Researcher: The target is TsaE, a protein of tRNA threonylcarbamoyladenosine biosynthesis. The site is an exposed strand and the loops around it, and our starting design is an 84-residue minibinder.

Target: MNYKIKTDSEEQTRAIARKIGERLVARDVILLEGDLGAGKTTFTKGLAEGLEIPQMVKSPTFTIVREYTKGRLPLYHMDVYRLEDADDDLGLEEYFQGSGVSVVEWAHFIAADLPKEYIRVTLKHVAEHVREMEVEPVGERYETLCSEVFGK

Starting binder: GRRRRRRLVRRARRRLRELIRKLKKNGAIRVKRLKNGKVLIVIDDDDDDEELNDLIEEFADIARFLLENGEEDFIQDVLREFVD

Predicted starting complex, target first:
């Protein structure tokens, strides 16, 4: 079940992400999509709050992984834009199968390395202070997590 | 113009090499070769050292500038010199 949420401020986007972050466990994977200005950094800051990470979260660039290790779980924030679409294993599974949580921007560039289950979050700019967030849980664990966060 | 841009690119290329050397020596970055031959940069974010954090952000800015000016091959070549 996919969830569509409209947010009217950065604080609302961050609050939703924080609820997700509070429920993350080791090896959880979030694919984060959206154009420039869609709120990806705001969302990731919210996730980091839920992981109790004290560092300032900054946007990664240019085939970079930023590791934040001072929270309740490590956070691996990845921008894989410079990695081409590859059919071959790149050796990135150590992040997905490790002790932390992975947030992957531009994930389609590493499709062969992605786990089968994840949460896909797509952010869209709607208006000056209005964003739309689409959350797609892929896998039973993530369906349960999202049901708890957005649930009825 | 074009002549000014070439000078900025040349300066950025020199600074990139300096920054990678400094950051790697201080343990702030690791350089990992991927199976496809491309190089991944791993940044260990550490808020405790403001000077080091400033160098990390300068590195990211210079890498982005060079990338925007078509210098990906140069960046990859330099990074391969520093692969763990």
């Amino acid at each position: 079940m996919n969830y569509k949420i409209k947010t009217d401020s950065e604080e609302q986007t961050r609050a939703i992400a924080r609820k997700i972050g509070e429920r993350l466990v080791a090896r959880d994977v979030i694919l984060l999509e959206g154009d420039l200005g869609a709120g990806k950094t705001t969302f990731t800051k919210g996730l980091a709050e839920g992981l109790e990470i004290p560092q300032m979260v900054k946007s990664p660039t240019f085939t970079i992984v930023r590791e934040y290790t001072k929270g309740r779980l490590p956070l691996y924030h990845m921008d894989v834009y410079r990695l081409e679409d590859a059919d071959d294993d790149l050796g990135l599974e150590e992040y997905f199968q490790g002790s932390g949580v992975s947030v992957v921007e531009w994930a389609h560039f590493i499709a062969a390395d992605l786990p089968k289950e994840y949460i896909r979050v797509t952010l869209k700019h709607v208006a000056e202070h209005v964003r739309e967030m689409e959350v797609e849980p892929v896998g039973e664990r993530y369906e349960t997590l999202c049901s708890e966060v957005f649930g009825k | 113009g074009r002549r000014r841009r070439r000078r900025l690119v040349r300066r950025a290329r020199r600074r990139l090499r300096e920054l990678i050397r400094k950051l790697k020596k201080n343990g702030a970055i690791r350089v990992k070769r991927l199976k496809n031959g491309k190089v991944l940069i791993v940044i260990d974010d550490d808020d405790d050292d403001e000077e080091l954090n400033d160098l990390i952000e300068e590195f990211a800015d210079i890498a982005r500038f060079l990338l925007e000016n078509g210098e990906e091959d140069f960046i990859q070549d330099v990074l391969r010199e520093f692969v763990d």

Modeller: Every structure and outcome here is a computed prediction, with nothing measured in a lab. The binder's second strand pairs with target T63, V65 and E67, while its helices cover target F62. Each trial is compared with the baseline, the best design so far.

Researcher: What does N36G do?

Modeller: It is predicted to be deleterious. Binder N36, in the loop between the first two strands, rests against target L90. Glycine gives that up and only grazes target D87, which may explain the loss.

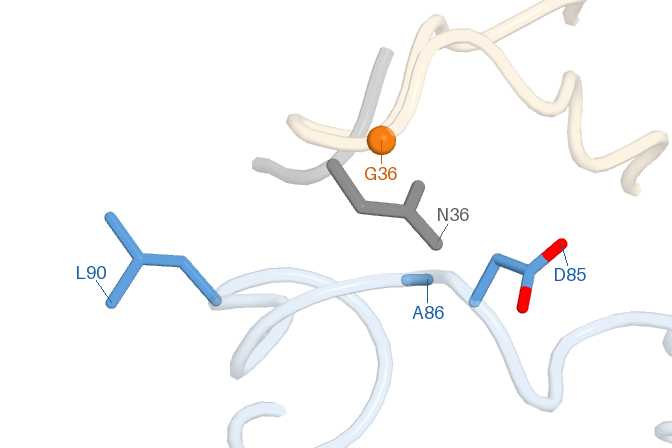
N36G near target D85, A86 and L90, with the old side chain gray, the new one orange and target residues blue. Only one of the repeated predictions is pictured each time, with dashes for its possible hydrogen bonds; the text counts only contacts that most of the models share.

Researcher: And D44L+E72K+L79M?

Modeller: Predicted binding is weaker. On the second strand, L44 makes fuller contact with target E67. In the third helix, M79 loses a faint touch on target F62, and K72 meets that ring instead of forming a salt bridge with target R82. Reversing a charge beside arginine is a plausible cause, but the trial doesn't isolate it.

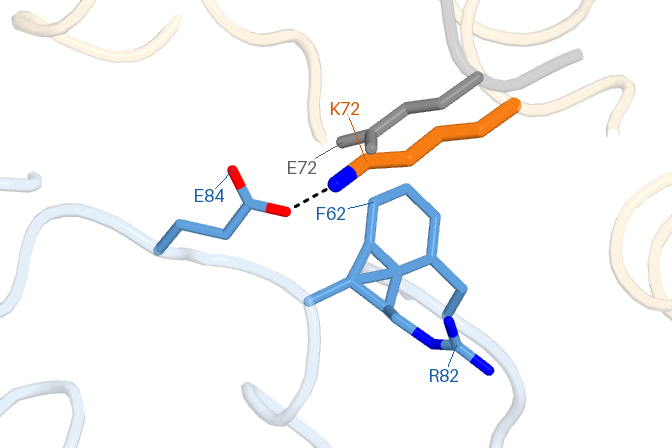
E72K with target F62, R82 and E84.

Researcher: What about L40M, on the second strand?

Modeller: That is predicted to be neutral, so leucine stays. L40 lies against target T63 and V65, whereas methionine leaves T63 and reaches target L92 and Y95. Binder I75 also loses target F62, so gains and losses may cancel.

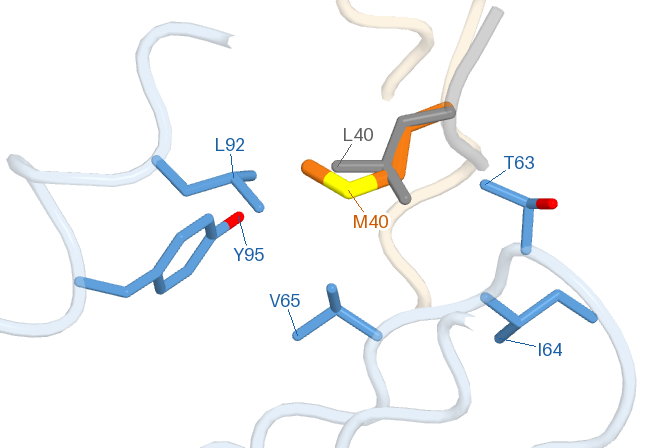
L40M among target T63, V65, L92 and Y95.

Researcher: And an aromatic ring there, L40F?

Modeller: Predicted binding is essentially unchanged. Phenylalanine keeps target V65 and exchanges target T63 for L92, with mixed contact changes elsewhere. This hydrophobic patch seems to accept several shapes.

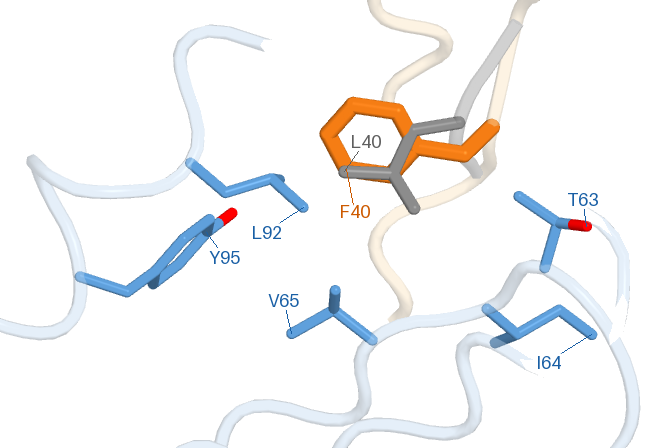
L40F among target T63, V65, L92 and Y95.

Researcher: Further along that strand, how does I43Y fare?

Modeller: The replacement is predicted to be deleterious. Both residues touch target I64 and R66 and form backbone hydrogen bonds with target V65 and E67, so the contacts don't explain the difference.

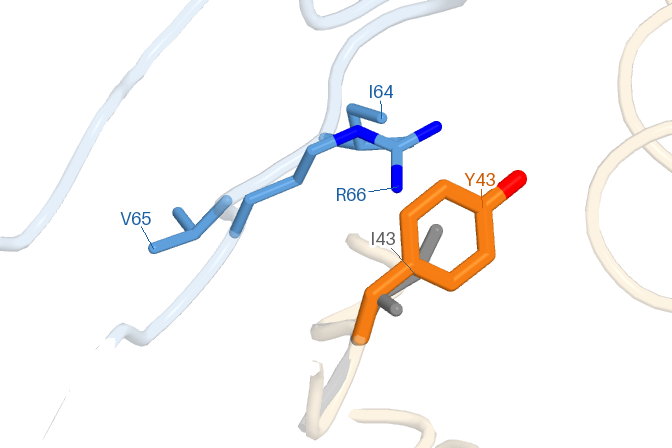
I43Y beside target I64, V65 and R66.

Researcher: What happens with D45S, in the following loop?

Modeller: It is predicted to be beneficial and enters the baseline. Serine gives up a salt bridge with target R66 but keeps the backbone pairing with target E67 and contact with Y68. Binder E57 loses its bridge to target K58, while binder D46 now meets target Y68 and T69, hydrogen bonding to the latter's backbone. A smaller, uncharged residue may let the loop settle closer.

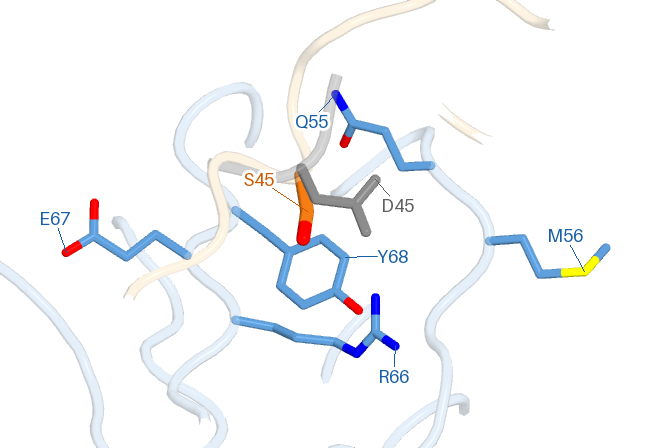
D45S with target R66, E67 and Y68.

Researcher: On that baseline, what does L40W do?

Modeller: It makes predicted binding weaker. Tryptophan leaves target T63, keeps V65 and adds I64, L92 and Y95. However, binder K35 loses its backbone bond to target L90 and contact with G91, and binder K38 loses target L83. The bulky ring may displace its neighbours.

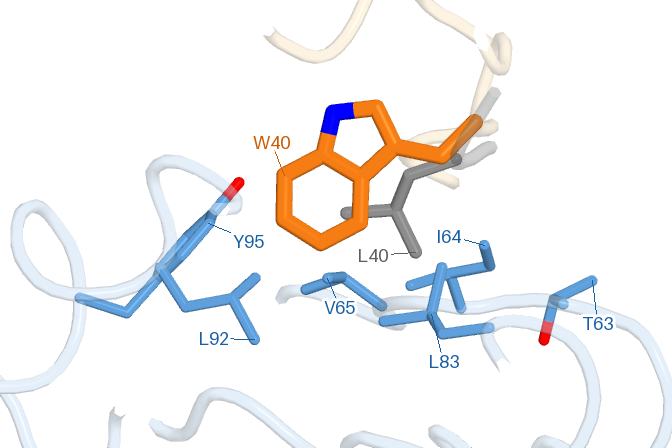
L40W among target T63, I64, V65, L92 and Y95.

Researcher: And L40M, now that S45 is present?

Modeller: Again it is predicted to be neutral, and it isn't kept. The flexible methionine makes the same exchange of target T63 for L92 and Y95, while holding V65.

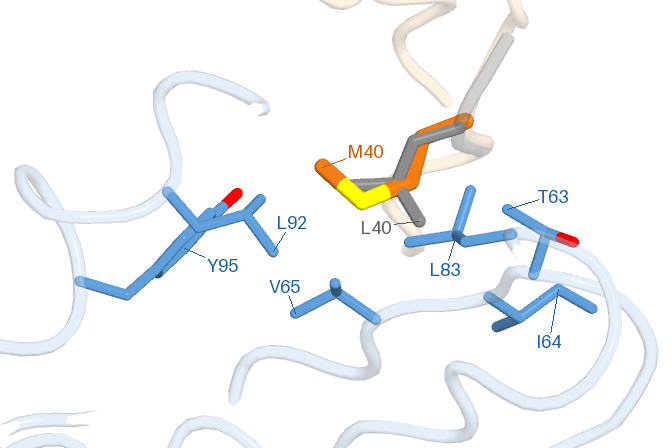
L40M with target T63, V65, L83, L92 and Y95.

Researcher: What about K38W, early in the second strand?

Modeller: Predicted binding is much weaker. Lysine hydrogen bonds to the backbone of target R82 and leans on target L83. Tryptophan touches target T63 and L83 but lacks that bond, and binder N36 loses its own bond to the L83 backbone. These polar links to the target loop appear to matter more than added bulk.

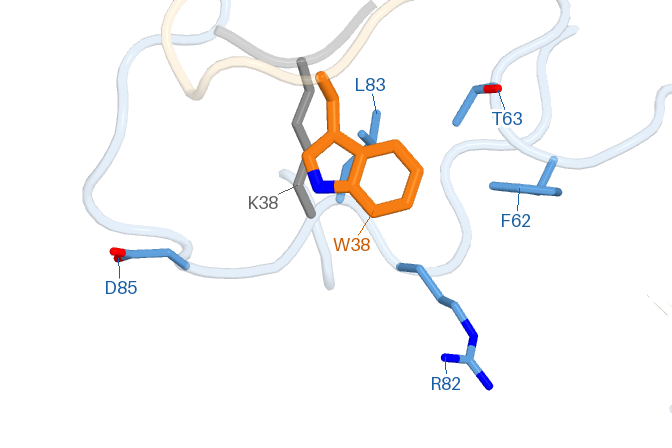
K38W near target T63, R82 and L83.

Researcher: Does D48E change anything?

Modeller: It is predicted to be neutral, so D48 stays. This loop aspartate has no stable partner in the baseline, and the longer glutamate reaches target K70. That salt bridge may be too exposed to water to add much.

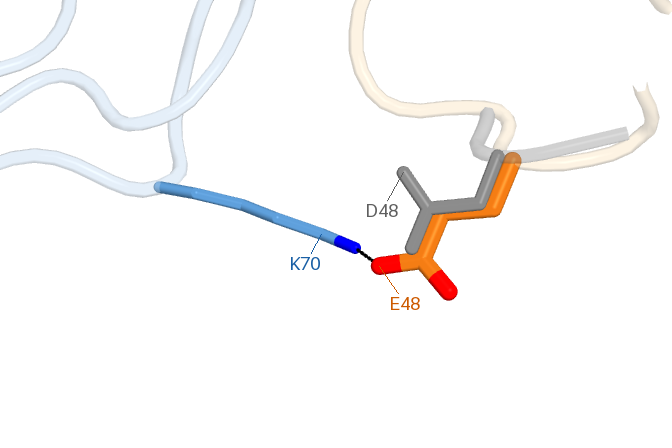
D48E with target K70.

Researcher: How about L34F, on the first strand?

Modeller: That is predicted to be strongly deleterious. Phenylalanine keeps leucine's contact with target L83 and adds L90, but binder K35 loses target L90 and G91, including its backbone bond. The ring probably crowds the adjacent loop away.

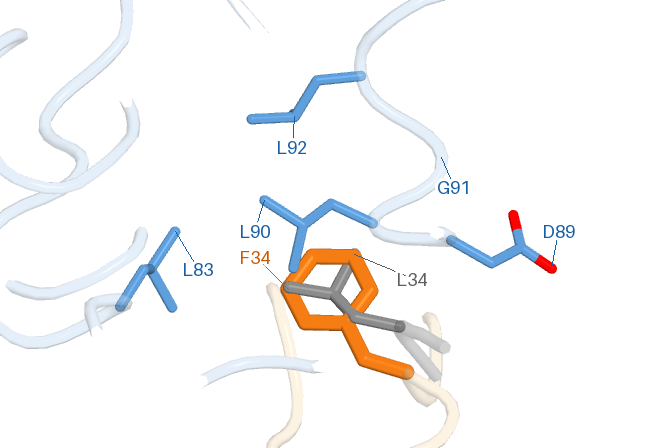
L34F beside target L83, L90 and G91.

Researcher: What comes of K35M+L40S+E57F?

Modeller: Much weaker predicted binding. The binder can't be placed reliably, so its new contacts are unknown. The replacements remove the charges that paired binder K35 with target D89 and binder E57 with target R66, along with the leucine covering target T63 and V65. No single one can be blamed.

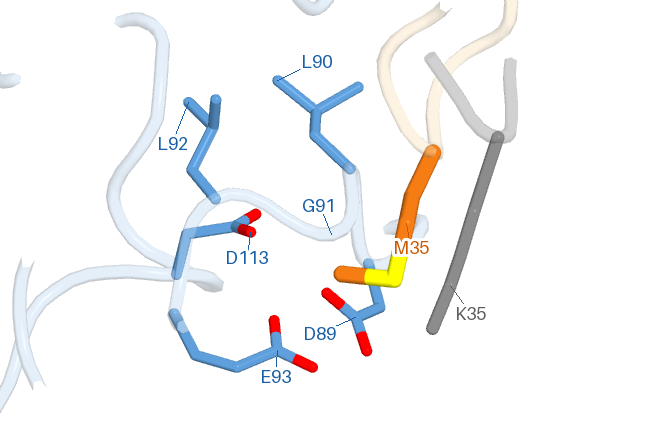
K35M, laid onto the earlier design's pose, near target D89, L90 and G91.

Researcher: And K35R alone?

Modeller: Predicted binding stays about level, and the baseline stands. Arginine preserves lysine's contacts with target D89, L90 and G91 and adds a salt bridge to target E93, without evident benefit.

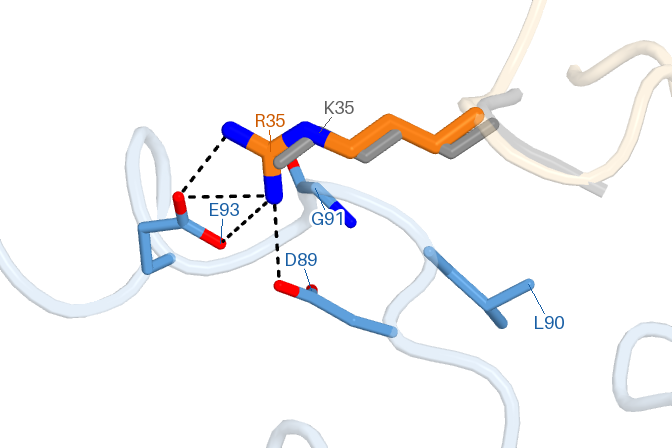
K35R with target D89, L90, G91 and E93.

Researcher: What about K35G+I41V+A60V?

Modeller: Predicted binding is stronger, and all three are carried forward. G35 loses the bridge to target D89, retaining just the backbone bond to target L90. V41 keeps its strand pairing but releases target I64, which binder F59 now touches. In the second helix, V60 sits against target T61, which alanine only brushed. Binder V39 and S45 gain hydrogen bonds to target T63 and E67, respectively. The strand may fit more closely, though the credit can't be divided.

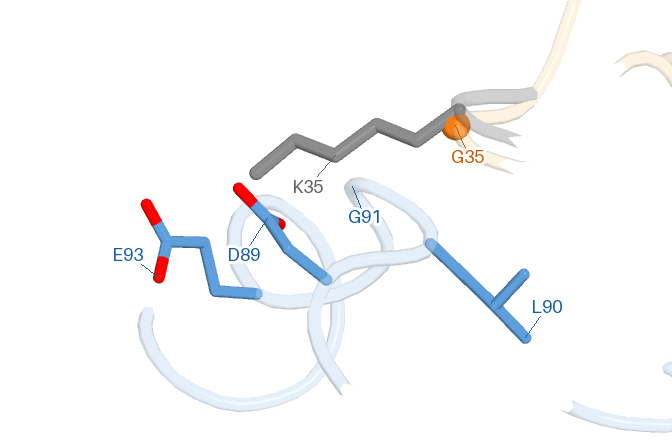
K35G with target D89, L90, G91 and E93.

Researcher: How does K38L+L40W+V42I compare?

Modeller: The combination is predicted to be deleterious. L38 keeps target L83 but cannot hydrogen bond to the R82 backbone. W40 spreads onto target M78, V80, L83 and L92, and I42 touches target E67 as valine did. Meanwhile, the binder's helices lose contacts with target F62 and Y81. This fits the earlier trials at binder positions 38 and 40 without singling out either.

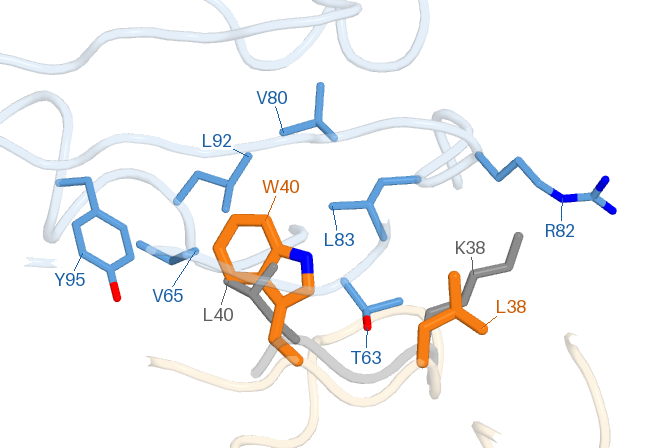
L40W and K38L among target T63, V65, V80, R82, L83 and L92.

Researcher: And A63I, in the second helix?

Modeller: It is predicted to be beneficial and joins the baseline. Alanine scarcely reaches target T61, whereas isoleucine nestles against both T61 and F62. Binder F59 loses target I64, but filling this space with a larger hydrophobic side chain seems to outweigh that.

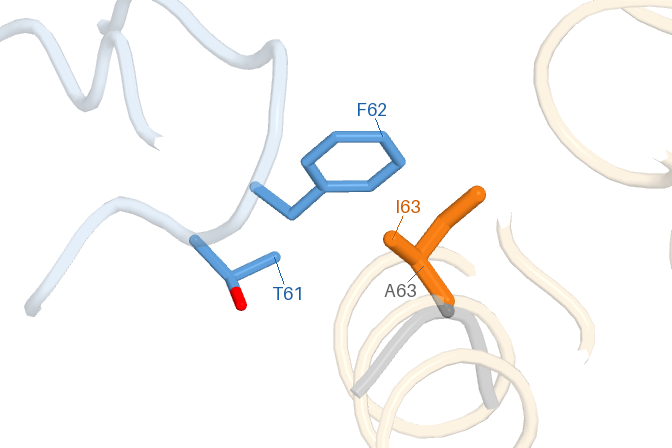
A63I beside target T61 and F62.

Researcher: What does K32M do on the first strand?

Modeller: It is predicted to be neutral and isn't adopted. Methionine swaps a salt bridge with target E94 for contact with target Y95. Binder R30 picks up E94, perhaps compensating.

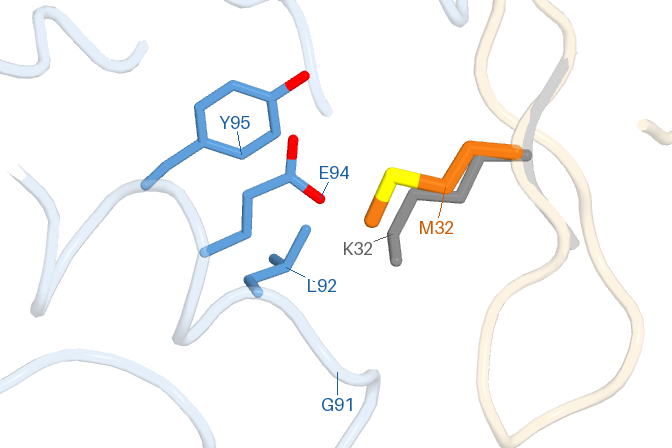
K32M near target E94 and Y95.

Researcher: And I43W?

Modeller: Predicted binding is far weaker. Tryptophan retains the backbone pairing and contact with target R66 but loses target I64, which binder F59 takes up. Taken with tyrosine's result, this suggests that a compact, branched side chain suits this strand position better than a large ring.

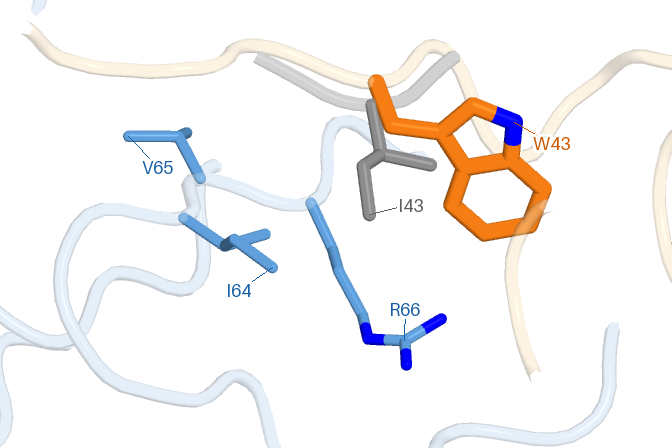
I43W beside target I64, V65 and R66.

Researcher: Which design is best overall?

Modeller: The one carrying K35G+I41V+D45S+A60V+A63I. Its predicted binding is much stronger than the starting design's, and its interface is modelled with confidence.

Final binder: GRRRRRRLVRRARRRLRELIRKLKKNGAIRVKRLGNGKVLVVIDSDDDDEELNDLIEEFVDIIRFLLENGEEDFIQDVLREFVD

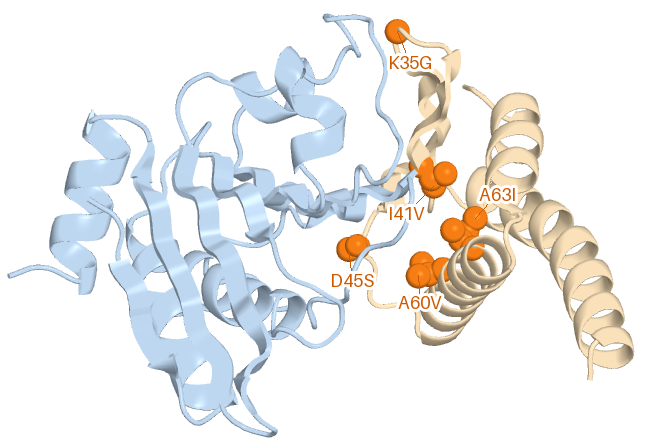
The final complex, with the target pale blue, the binder pale orange and side chains that differ from the start as orange spheres.

Researcher: So what does this target want from a binder?

Modeller: The predictions favor a strand whose backbone, at binder positions 41, 43 and 45, pairs with target T63, V65 and E67. Isoleucine suits position 43, and a small serine suits 45, apparently letting binder D46 engage target Y68 and T69. Binder position 40 accepts leucine, methionine or phenylalanine over target V65.

On the helix, they favor branched hydrophobic residues against target T61 and F62, most clearly binder I63, with V60 supported only in combination. They also favor keeping the hydrogen bonds from binder K38, N36 and position 35 to the target backbone at R82, L83 and L90, with binder L34 alongside.

They argue against aromatic replacements at binder positions 34, 38 and 43, tryptophan at 40, glycine at 36 and, less certainly, a positive charge at 72. Extra salt bridges at the rim bring no clear predicted gain, and added bulk is best avoided where it costs a hydrogen bond to the target's backbone.